A binder to this site on a bacterial peptidase A2 domain-containing protein has to reconcile different chemistries. Acidic side chains, which are costly to remove from water without a polar partner, lie among aliphatic groups, a few basic residues and stretches of backbone that can form hydrogen bonds. The binder considered here is an antibody Fv. Every structure and every effect on binding described below comes from computation rather than measurement.

Target sequence: MRIDGQWLVCDDGVIRPVISGEIQAANGSWEKSEFLVDTGADRTVFSAATLARLGLQPSVVHGGLSGVGGMASAVIVDTRMRLTREGAGKVVFRGQYAAVTELEALDISVLGRDITGLFAVIVDQLHDVVCLLGQRHRYRIEQD

Starting Fv: VH: EVQLVESGGGLIQPGGSLRLSCAASGLTVSEYGMHWVRQAPGKGLEWVSVLFSNGLILYADSVKGRFTISRNNSKNTLYLQMNSLRAEDTAIYYCARRKQRRLDSWGQGTLVTVSS VL: DIQMTQSPSSVSASVGDRVTITCRASQGNADAVAWYQQKPGKAPQLLIYAAVILHSGVPPRFSGSGSGTDFTLTITSLQPEDFASYYCQQGDYKGTFTFGGGTKVEIK

The two are predicted to dock like this:
């Protein structure tokens, strides 16, 4: 199983790996979203703009979310996400996902280890490749 | 309060050169993506160029090779050097600040007229 | 390249009318659509970003909706100051912006 992503030019000019996916809104529709692939993030976090489109009833998050820039106000939502695999199939994840409530806290949603930890993660900027692989890979390091 | 003030517009003949300036206050130009957007008389908005905080530069195909975006951080000023000007470059030129893939602050614009 | 097809190109309306302006992107970009208002002789001003978020100070009669490739700006009760031109804008993965062709809202 392979899920393919893209490299995105972000607002700071840095090119970052993203995966397109969909999040189920309260009305049952699937809302398209982009997720930064962030192997340093413990959990998936929706941006405030993404949260605003979903219409979900959030839970109160005790303590908020922390990062290098400090604490951000956050909530938990219980919903489904889906990613597109090779051959146009969907992989569905139901879970409790974090979302920031402040528009300035996060400009793009983050795909955390709650999802990426289910896969081998390939992030190869040199060859313009981003993908998640469902099968274990072996690497052999060879001397020149 | 954010203010962006463009200057340097004027009348120039085809093939000429002009340098536009965008003096900023209330923001530091080196911290944001800064854009040029133009509008021909009676026409819509056309994206021209961006300079990102990390130094990445992008241009619209219509100006590539003729226009150069730059900044002077000590003067907190964005520039657009326009060479080999054509009649179709006639427009009001705006500078604007990029934030979360939108342009949330705009200058008043400066008019560039390219005619014989 | 992303193309933004905006319609209608103009609309004649009266004070109090509901006005709807649509914008279609040639490819999706999930949540990177903004709407701008431009009054005659003035610079554009941001109204809506991320397709649905009202910029600070924008009256609540303005709203944005849509996702994927189809987006809408709605004015629920047109006021005299709303007679202006409106533009949608989308960014691509490579960091450039594309504007729609604009919609002129005129007094009937």
């Amino acid at each position: 199983m392979r899920i393919d992503g893209q490299w995105l030019v972000c607002d700071d000019g840095v090119i970052r790996p993203v995966i397109s996916g969909e999040i189920q809104a309260a009305n049952g529709s699937w809302e398209k979203s982009e997720f930064l692939v962030d192997t340093g993030a413990d959990r998936t976090v929706f941006s405030a703009a993404t949260l605003a489109r979903l219409g979900l009833q959030p839970s109160v998050v005790h303590g908020g979310l922390s990062g290098v820039g400090g604490m951000a106000s956050a909530v938990i939502v219980d919903t489904r996400m889906r990613l597109t695999r090779e051959g146009a199939g969907k992989v569905v994840f139901r879970g409790q996902y974090a979302a920031v409530t402040e528009l300035e806290a996060l400009d793009i949603s983050v795909l955390g280890r709650d999802i990426t930890g289910l896969f081998a993660v390939i992030v190869d900027q040199l060859h313009d490749v981003v993908c998640l692989l469902g099968q274990r890979h072996r690497y052999r390091i060879e001397q020149d | 309060e954010v203010q962006l003030v463009e200057s340097g517009g004027g009348l120039i003949q085809p093939g000429g050169s002009l340098r536009l300036s965008c003096a900023a206050s209330g923001l530091t130009v080196s911290e944001y993506g800064m854009h040029w957007v133009r509008q021909a008389p009676g026409k819509g908005l056309e994206w021209v160029s961006v300079l990102f905080s990390n130094g990445l530069i992008l241009y619209a195909d219509s100006v590539k090779g003729r226009f150069t975006i730059s900044r002077n951080n000590s003067k907190n000023t964005l520039y657009l050097q326009m060479n080999s000007l054509r009649a179709e470059d006639t427009a009001i030129y705006y500078c604007a600040r990029r934030k979360q893939r939108r342009l949330d602050s705009w200058g008043q614009g400066t008019l560039v007229t390219v005619s014989s | 390249d992303i193309q933004m097809t905006q319609s209608p190109s103009s609309v004649s309306a009266s004070v109090g009318d509901r006005v709807t302006i649509t914008c279609r992107a040639s490819q999706g970009n999930a949540d990177a659509v903004a709407w701008y208002q431009q009054k005659p002789g003035k610079a554009p001003q941001l109204l809506i970003y991320a397709a649905v978020i009202l910029h600070s100070g924008v009256p609540p009669r303005f709203s944005g909706s849509g996702s994927g490739t189809d987006f809408t700006l709605t004015i629920t009760s047109l006021q005299p100051e709303d007679f202006a031109s409106y533009y949608c804008q989308q960014g691509d993965y490579k960091g450039t912006f594309t504007f729609g062709g604009g919609t002129k809202v005129e007094i009937k």

Numbering is sequential along each chain. H: and L: mark the binder's heavy and light chains, and target residues carry no prefix. Each variant is made from, and compared with, the best design so far, called the incumbent. In the starting model, CDR-H2 covers the turn from V9 to G13, CDR-H3 reaches D11 and E34, and the light chain meets the strand around L8 and the helix bearing A49 and R53.

## Variant 1: CDR-H2

H:F52I/H:N54G is computed to be unfavorable. The H:F52 ring lies across V9, D11, D12 and G13, whereas isoleucine reaches only V9 and G13. Glycine replaces the H:N54 hydrogen bond to the G13 backbone with a main-chain bond to D12, and the salt bridge from H:K99 to E104 disappears. Thinner coverage of the turn is a plausible cause.

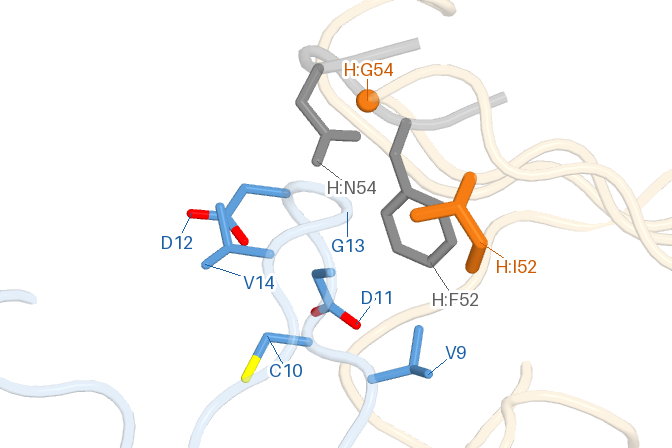
H:F52I/H:N54G beside target V9 to V14, with old side chains gray, new ones orange and target residues blue. Only one of the repeated predictions is pictured each time, with dashes for its possible hydrogen bonds; the text counts only contacts that most of the models share.

## Variant 2: CDR-H2, CDR-H3 and CDR-L2

The combination H:F52R/H:Q100D/L:A50G is computed to be strongly unfavorable. No reliable binding geometry emerges, so only the old contacts can guide interpretation. Arginine removes the ring covering the turn, and aspartate puts negative charge where H:Q100 rests against D107. Either could be costly, while L:A50 only grazes A49 and R53.

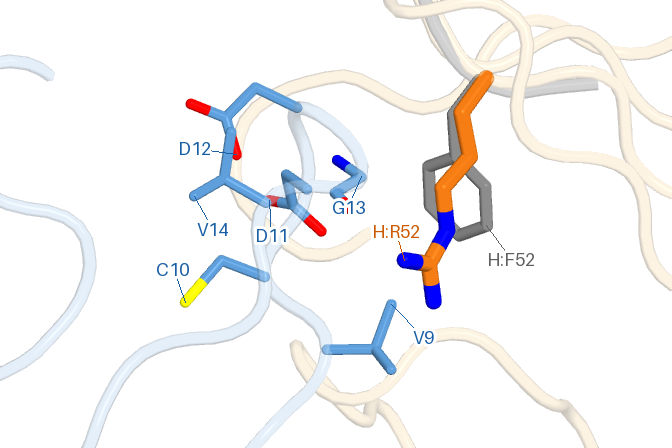
H:F52R near target V9 to V14, with the variant laid onto the earlier design's pose.

## Variant 3: CDR-H1 and CDR-L1

For H:G33Y/L:A30M, the computed effect is strongly unfavorable. H:G33 lies at the edge of contact with D11, and L:A30 sits against E34. Both replacements add bulk close to the target, so crowding is conceivable, but the modelled complex is too uncertain to show it.

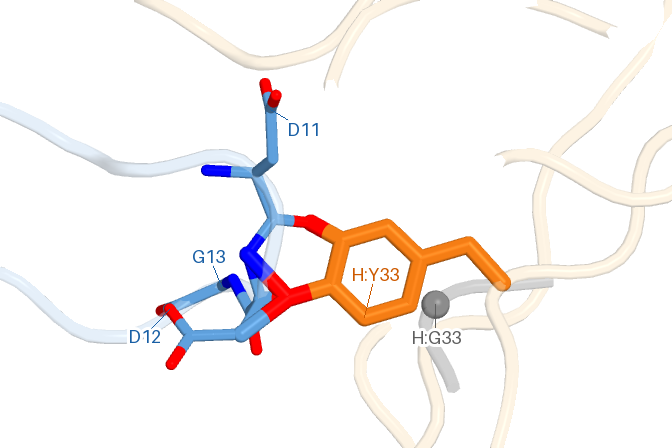
H:G33Y with target D11, D12 and G13.

## Variant 4: CDR-L1 and CDR-L3

L:A32S/L:Y93P is computed to be roughly neutral, and the incumbent stays. Neither residue at L:32 touches the target consistently. L:Y93 lies against Q6, L8 and E34 and hydrogen-bonds to S20 and E34; proline retains only the Q6 contact and the main-chain bond to V9. The tyrosine's wider contacts therefore seem dispensable here.

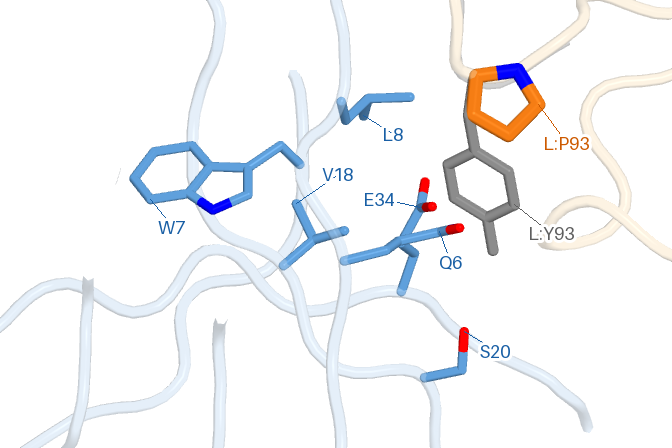
L:Y93P with target Q6, W7, L8, V18, S20 and E34.

## Variant 5: CDR-L3

Changing the loop through L:D92Q/L:Y93K/L:G95P is computed to be strongly unfavorable. In the incumbent, L:D92 and L:G95 brush L8 and V9, flanking the main-chain bond from L:Y93 to V9. Replacing flexible glycine with proline could distort this segment, although the variant cannot be placed reliably enough to tell.

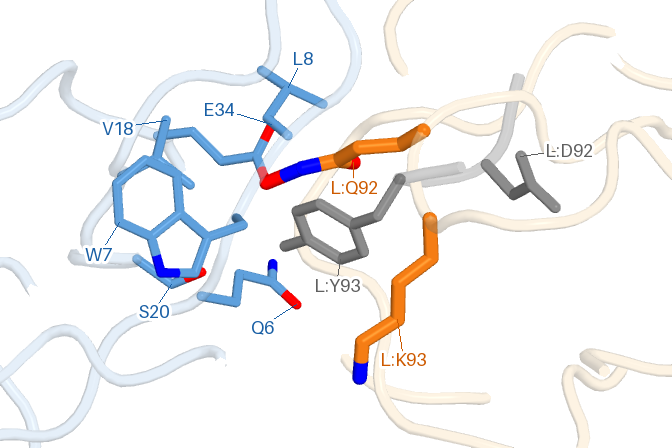
L:Y93K and L:D92Q near target Q6, W7, L8, V18, S20 and E34.

## Variant 6: CDR-H3

The single change H:R98I is computed to be favorable and gives a new incumbent. Arginine lies against D11 and forms a salt bridge with it, while isoleucine makes only glancing contact. The contacts do not explain the gain, but they suggest that this charge pair is not essential.

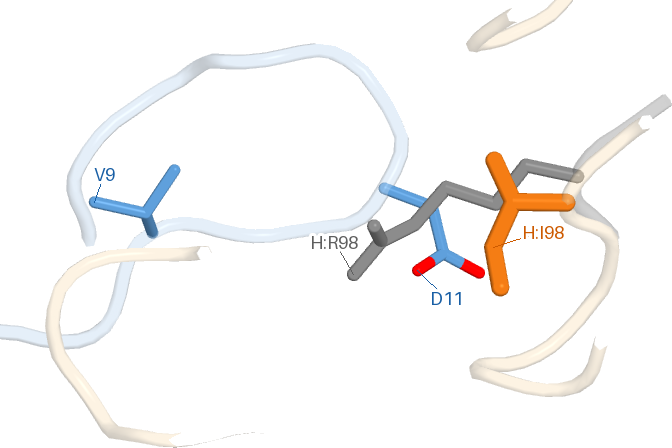
H:R98I with target V9 and D11.

## Variant 7: Light framework and CDR-L3

L:Y49R/L:G95Y is computed to be strongly unfavorable. Arginine at framework position L:49 meets L103 more fully than tyrosine did. The new L:Y95 contacts V9, C10 and D11 and hydrogen-bonds to D11, where glycine only skimmed V9, but H:Q100 loses its packing with D107. Added contact is evidently no guarantee, perhaps because the ring intrudes where CDR-H3 also engages D11.

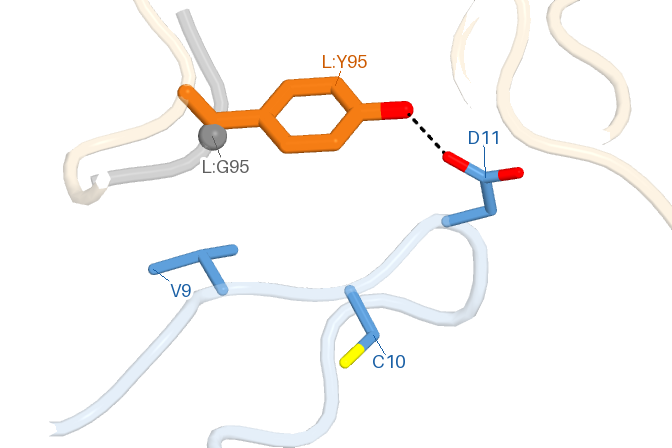
L:G95Y with target V9, C10 and D11.

## Variant 8: CDR-L1 and CDR-L3

The pair L:A30P/L:Y93P is computed to be favorable, and both prolines are carried forward. L:A30, which in the incumbent touches K32 and S33, becomes a proline touching K32 and R53. L:P93 again gives up the contacts with L8 and E34, and here V18, while keeping Q6 and the V9 bond. Proline restricts the backbone and may hold these loops in a suitable shape. The neutral result of variant 4 hints that L:P30 contributes, though neither change is tested alone.

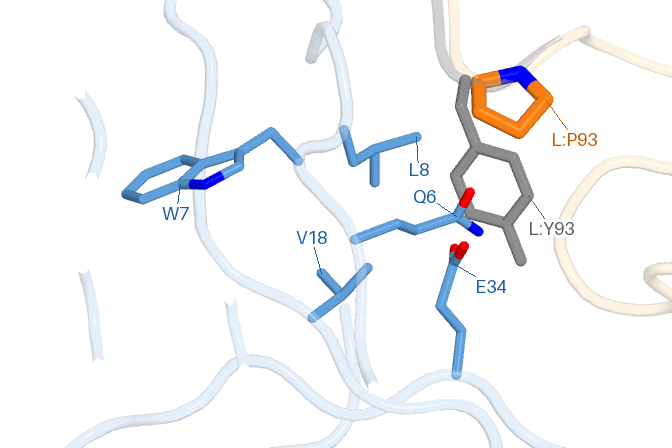
L:Y93P with target Q6, W7, L8, V18 and E34.

## Variant 9: CDR-L1 and light framework

With L:N29G/L:Y49R, the computed result is strongly unfavorable. Glycine removes the hydrogen bond from L:N29 to E34, and the salt bridge from H:R101 to E34 also goes. L:P30 shifts from K32 toward L8 and E34, while L:49 remains marginal to L103. Stripping E34 of polar partners may be costly. However, L:Y49R and the loss of packing between H:Q100 and D107 both recur from variant 7, so the framework change is also suspect.

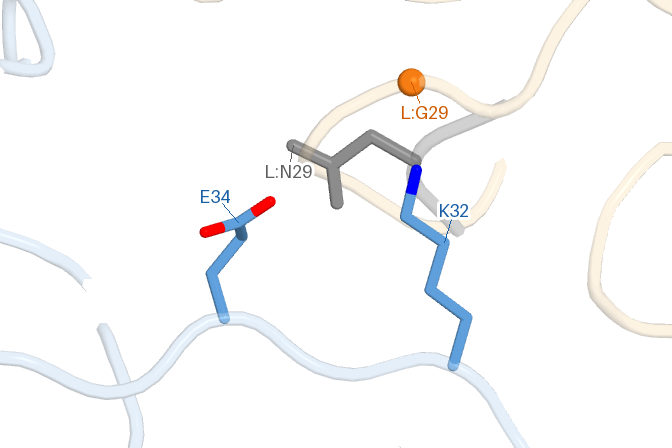
L:N29G with target K32 and E34.

## Variant 10: CDR-H3, CDR-L1 and CDR-L2

H:I98R/L:V33F/L:A50Y is computed to be favorable, and all three changes enter the incumbent. The restored H:R98 regains its salt bridge with D11, and L:33 has no lasting target contact before or after. Where L:A50 only grazed the helix, tyrosine rests against A49 and hydrogen-bonds to the D107 backbone, although H:Q100 loses its bond to the L103 backbone. A nonpolar ring with a polar tip suits this gap, and since arginine was the poorer residue in variant 6, the light-chain changes are the likelier source of the gain.

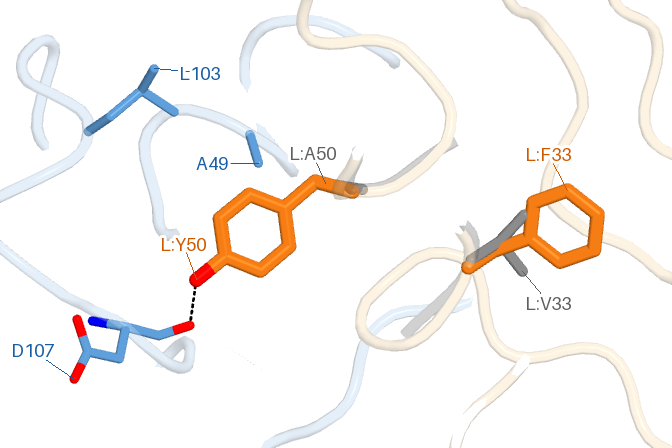
L:A50Y and L:V33F with target A49, L103 and D107.

## Variant 11: CDR-H2, CDR-L1 and CDR-L3

Together, H:L56Y/L:D31N/L:P93Y is computed to be unfavorable. The H:56 contact moves from G13 to V9, and L:Y93 recovers its broad contacts, including hydrogen bonds to S20 and E34. L:D31, despite lying near the like-charged E34, bonds to that residue's backbone and forms a salt bridge with R53; neutral asparagine keeps neither interaction. Their loss may outweigh any relief of repulsion.

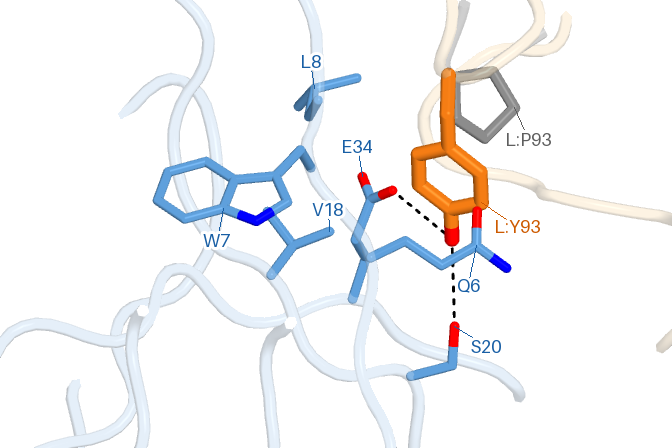
L:P93Y with target Q6, W7, L8, V18, S20 and E34.

## Variant 12: CDR-H2 and CDR-L3

The computed effect of H:F52N/L:P93I is unfavorable. Small, polar asparagine hardly reaches V9, leaving the turn without its aromatic cover, and H:R98 loses packing with D11. L:I93 adds contact with W7 and L8 and keeps the V9 bond. As in variant 1, losing the phenylalanine is a likely cost, though losing the proline may also matter.

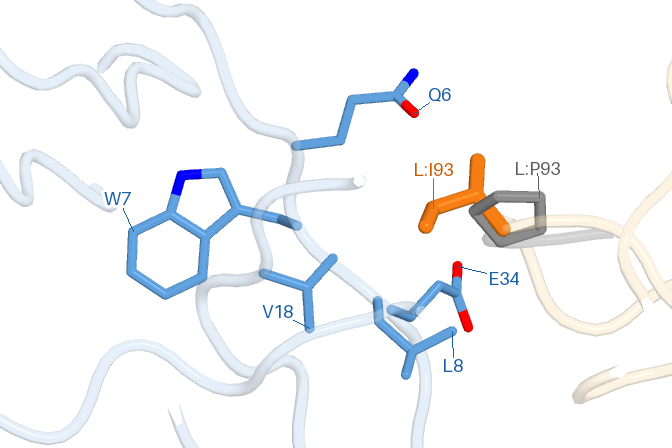
L:P93I with target Q6, W7, L8, V18 and E34.

## Variant 13: CDR-H1, CDR-H3 and CDR-L1

H:G33N/H:K99G/L:D31L is computed to be strongly unfavorable. H:N33 gains a hydrogen bond to the D11 backbone, but H:Q100 loses its own bond to D11, and packing thins at H:F52 and H:R98. H:99 remains peripheral. L:L31 exchanges the polar links to E34 and R53 for contact with S33 and A49, while the L:G66 backbone picks up a bond to R53. The new interactions appear to be poor substitutes for the old.

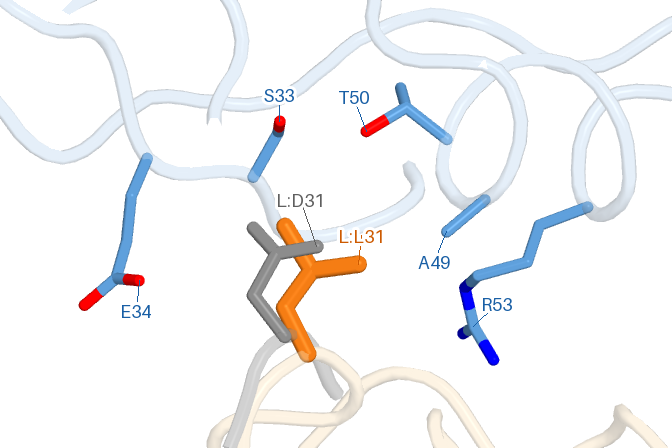
L:D31L with target S33, E34, A49, T50 and R53.

## Variant 14: CDR-H3, CDR-L1 and CDR-L3

For H:R101N/L:P30N/L:G95I, the outcome is computed to be strongly unfavorable. The prediction yields no dependable complex. In the incumbent, H:R101 lies along L8, bonds to D11 through its backbone and pairs with E34, a role for which asparagine lacks both length and charge. Removing the proline beside K32 and R53, or adding a branched side chain near V9, could also contribute.

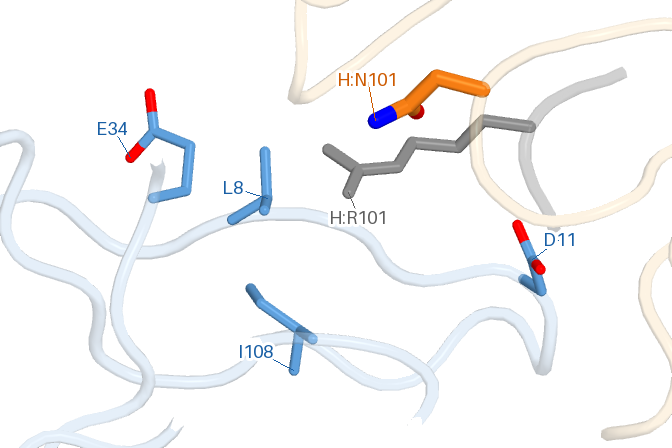
H:R101N with target L8, D11, E34 and I108.

## Variant 15: CDR-L2

L:V52I is computed to be essentially neutral and is not retained. Isoleucine keeps the valine's contact with R53 and extends to A52, while the L:Y50 backbone gains a hydrogen bond to R53. This part of the helix appears to accept an extra carbon without rewarding it.

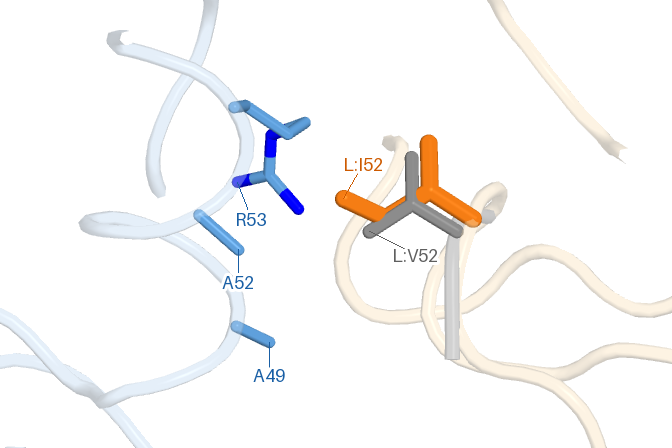
L:V52I with target A49, A52 and R53.

## Variant 16: CDR-H3, CDR-L2 and CDR-L3

The set H:R98Y/L:Y50W/L:P93T is computed to be unfavorable. H:Y98 still touches D11 but cannot form the salt bridge. L:W50 spreads over A49, L103 and D107 and loses the hydrogen bond to the D107 backbone, while L:T93 adds a bond to Q6 and contact with L8. Because variant 6 does well without the salt bridge, the lost hydroxyl at L:50 or proline at L:93 seems the better explanation.

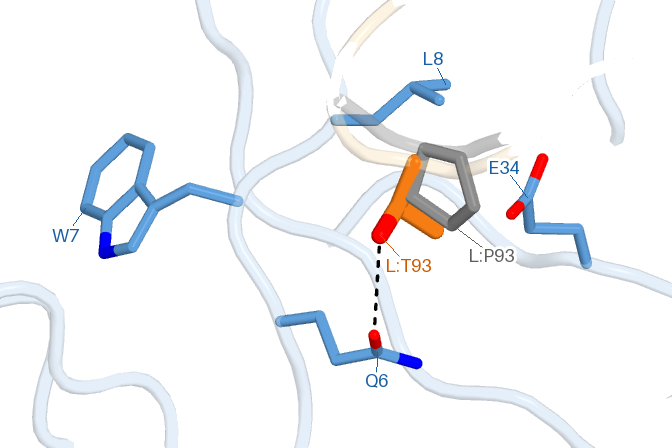
L:P93T with target Q6, W7, L8 and E34.

## The resulting design

The best design overall is variant 10, which differs from the start by L:A30P/L:V33F/L:A50Y/L:Y93P. It is computed to be far more favorable than the starting Fv, and its interface is predicted with confidence.

Final Fv: VH: EVQLVESGGGLIQPGGSLRLSCAASGLTVSEYGMHWVRQAPGKGLEWVSVLFSNGLILYADSVKGRFTISRNNSKNTLYLQMNSLRAEDTAIYYCARRKQRRLDSWGQGTLVTVSS VL: DIQMTQSPSSVSASVGDRVTITCRASQGNPDAFAWYQQKPGKAPQLLIYYAVILHSGVPPRFSGSGSGTDFTLTITSLQPEDFASYYCQQGDPKGTFTFGGGTKVEIK

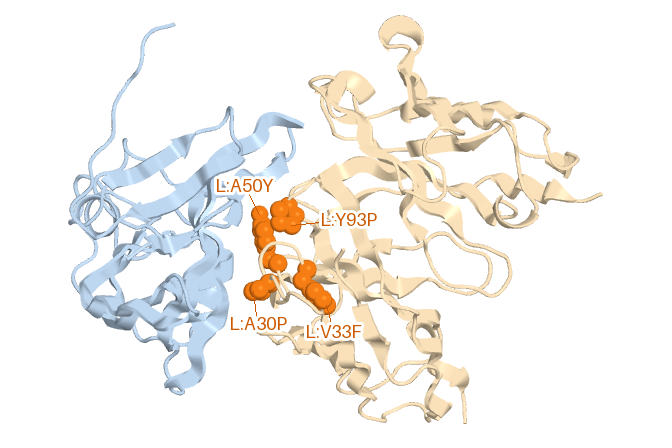
The whole final complex, with the target pale blue, the binder pale orange and side chains that differ from the start as orange spheres.

Since most changes come in groups, the preferences at individual positions are inferences. On the heavy chain, the predictions favor an aromatic H:F52 over the V9 to G13 turn, with H:N54 bonding to its backbone. They favor a neutral amide at H:100 beside D107 and a long, positive side chain at H:101 that spans L8 and reaches E34. H:98 accepts arginine or isoleucine, so its salt bridge with D11 appears optional.

On the light chain, they favor L:N29 as a hydrogen-bond partner for E34, a carboxylate at L:31 for R53, and tyrosine at L:50 linking A49 to the D107 backbone. Prolines suit L:30 and L:93, where the main-chain bond to V9 persists with several different side chains. Valine suffices at L:52.

The predictions disfavor variants that replace the glycines at H:33 and L:95, put arginine at L:49, remove the H:52 ring, or withdraw polar partners from E34 and R53. Overall, they favor covering the turn and satisfying the target's backbone and charged groups over simply enlarging the area of contact.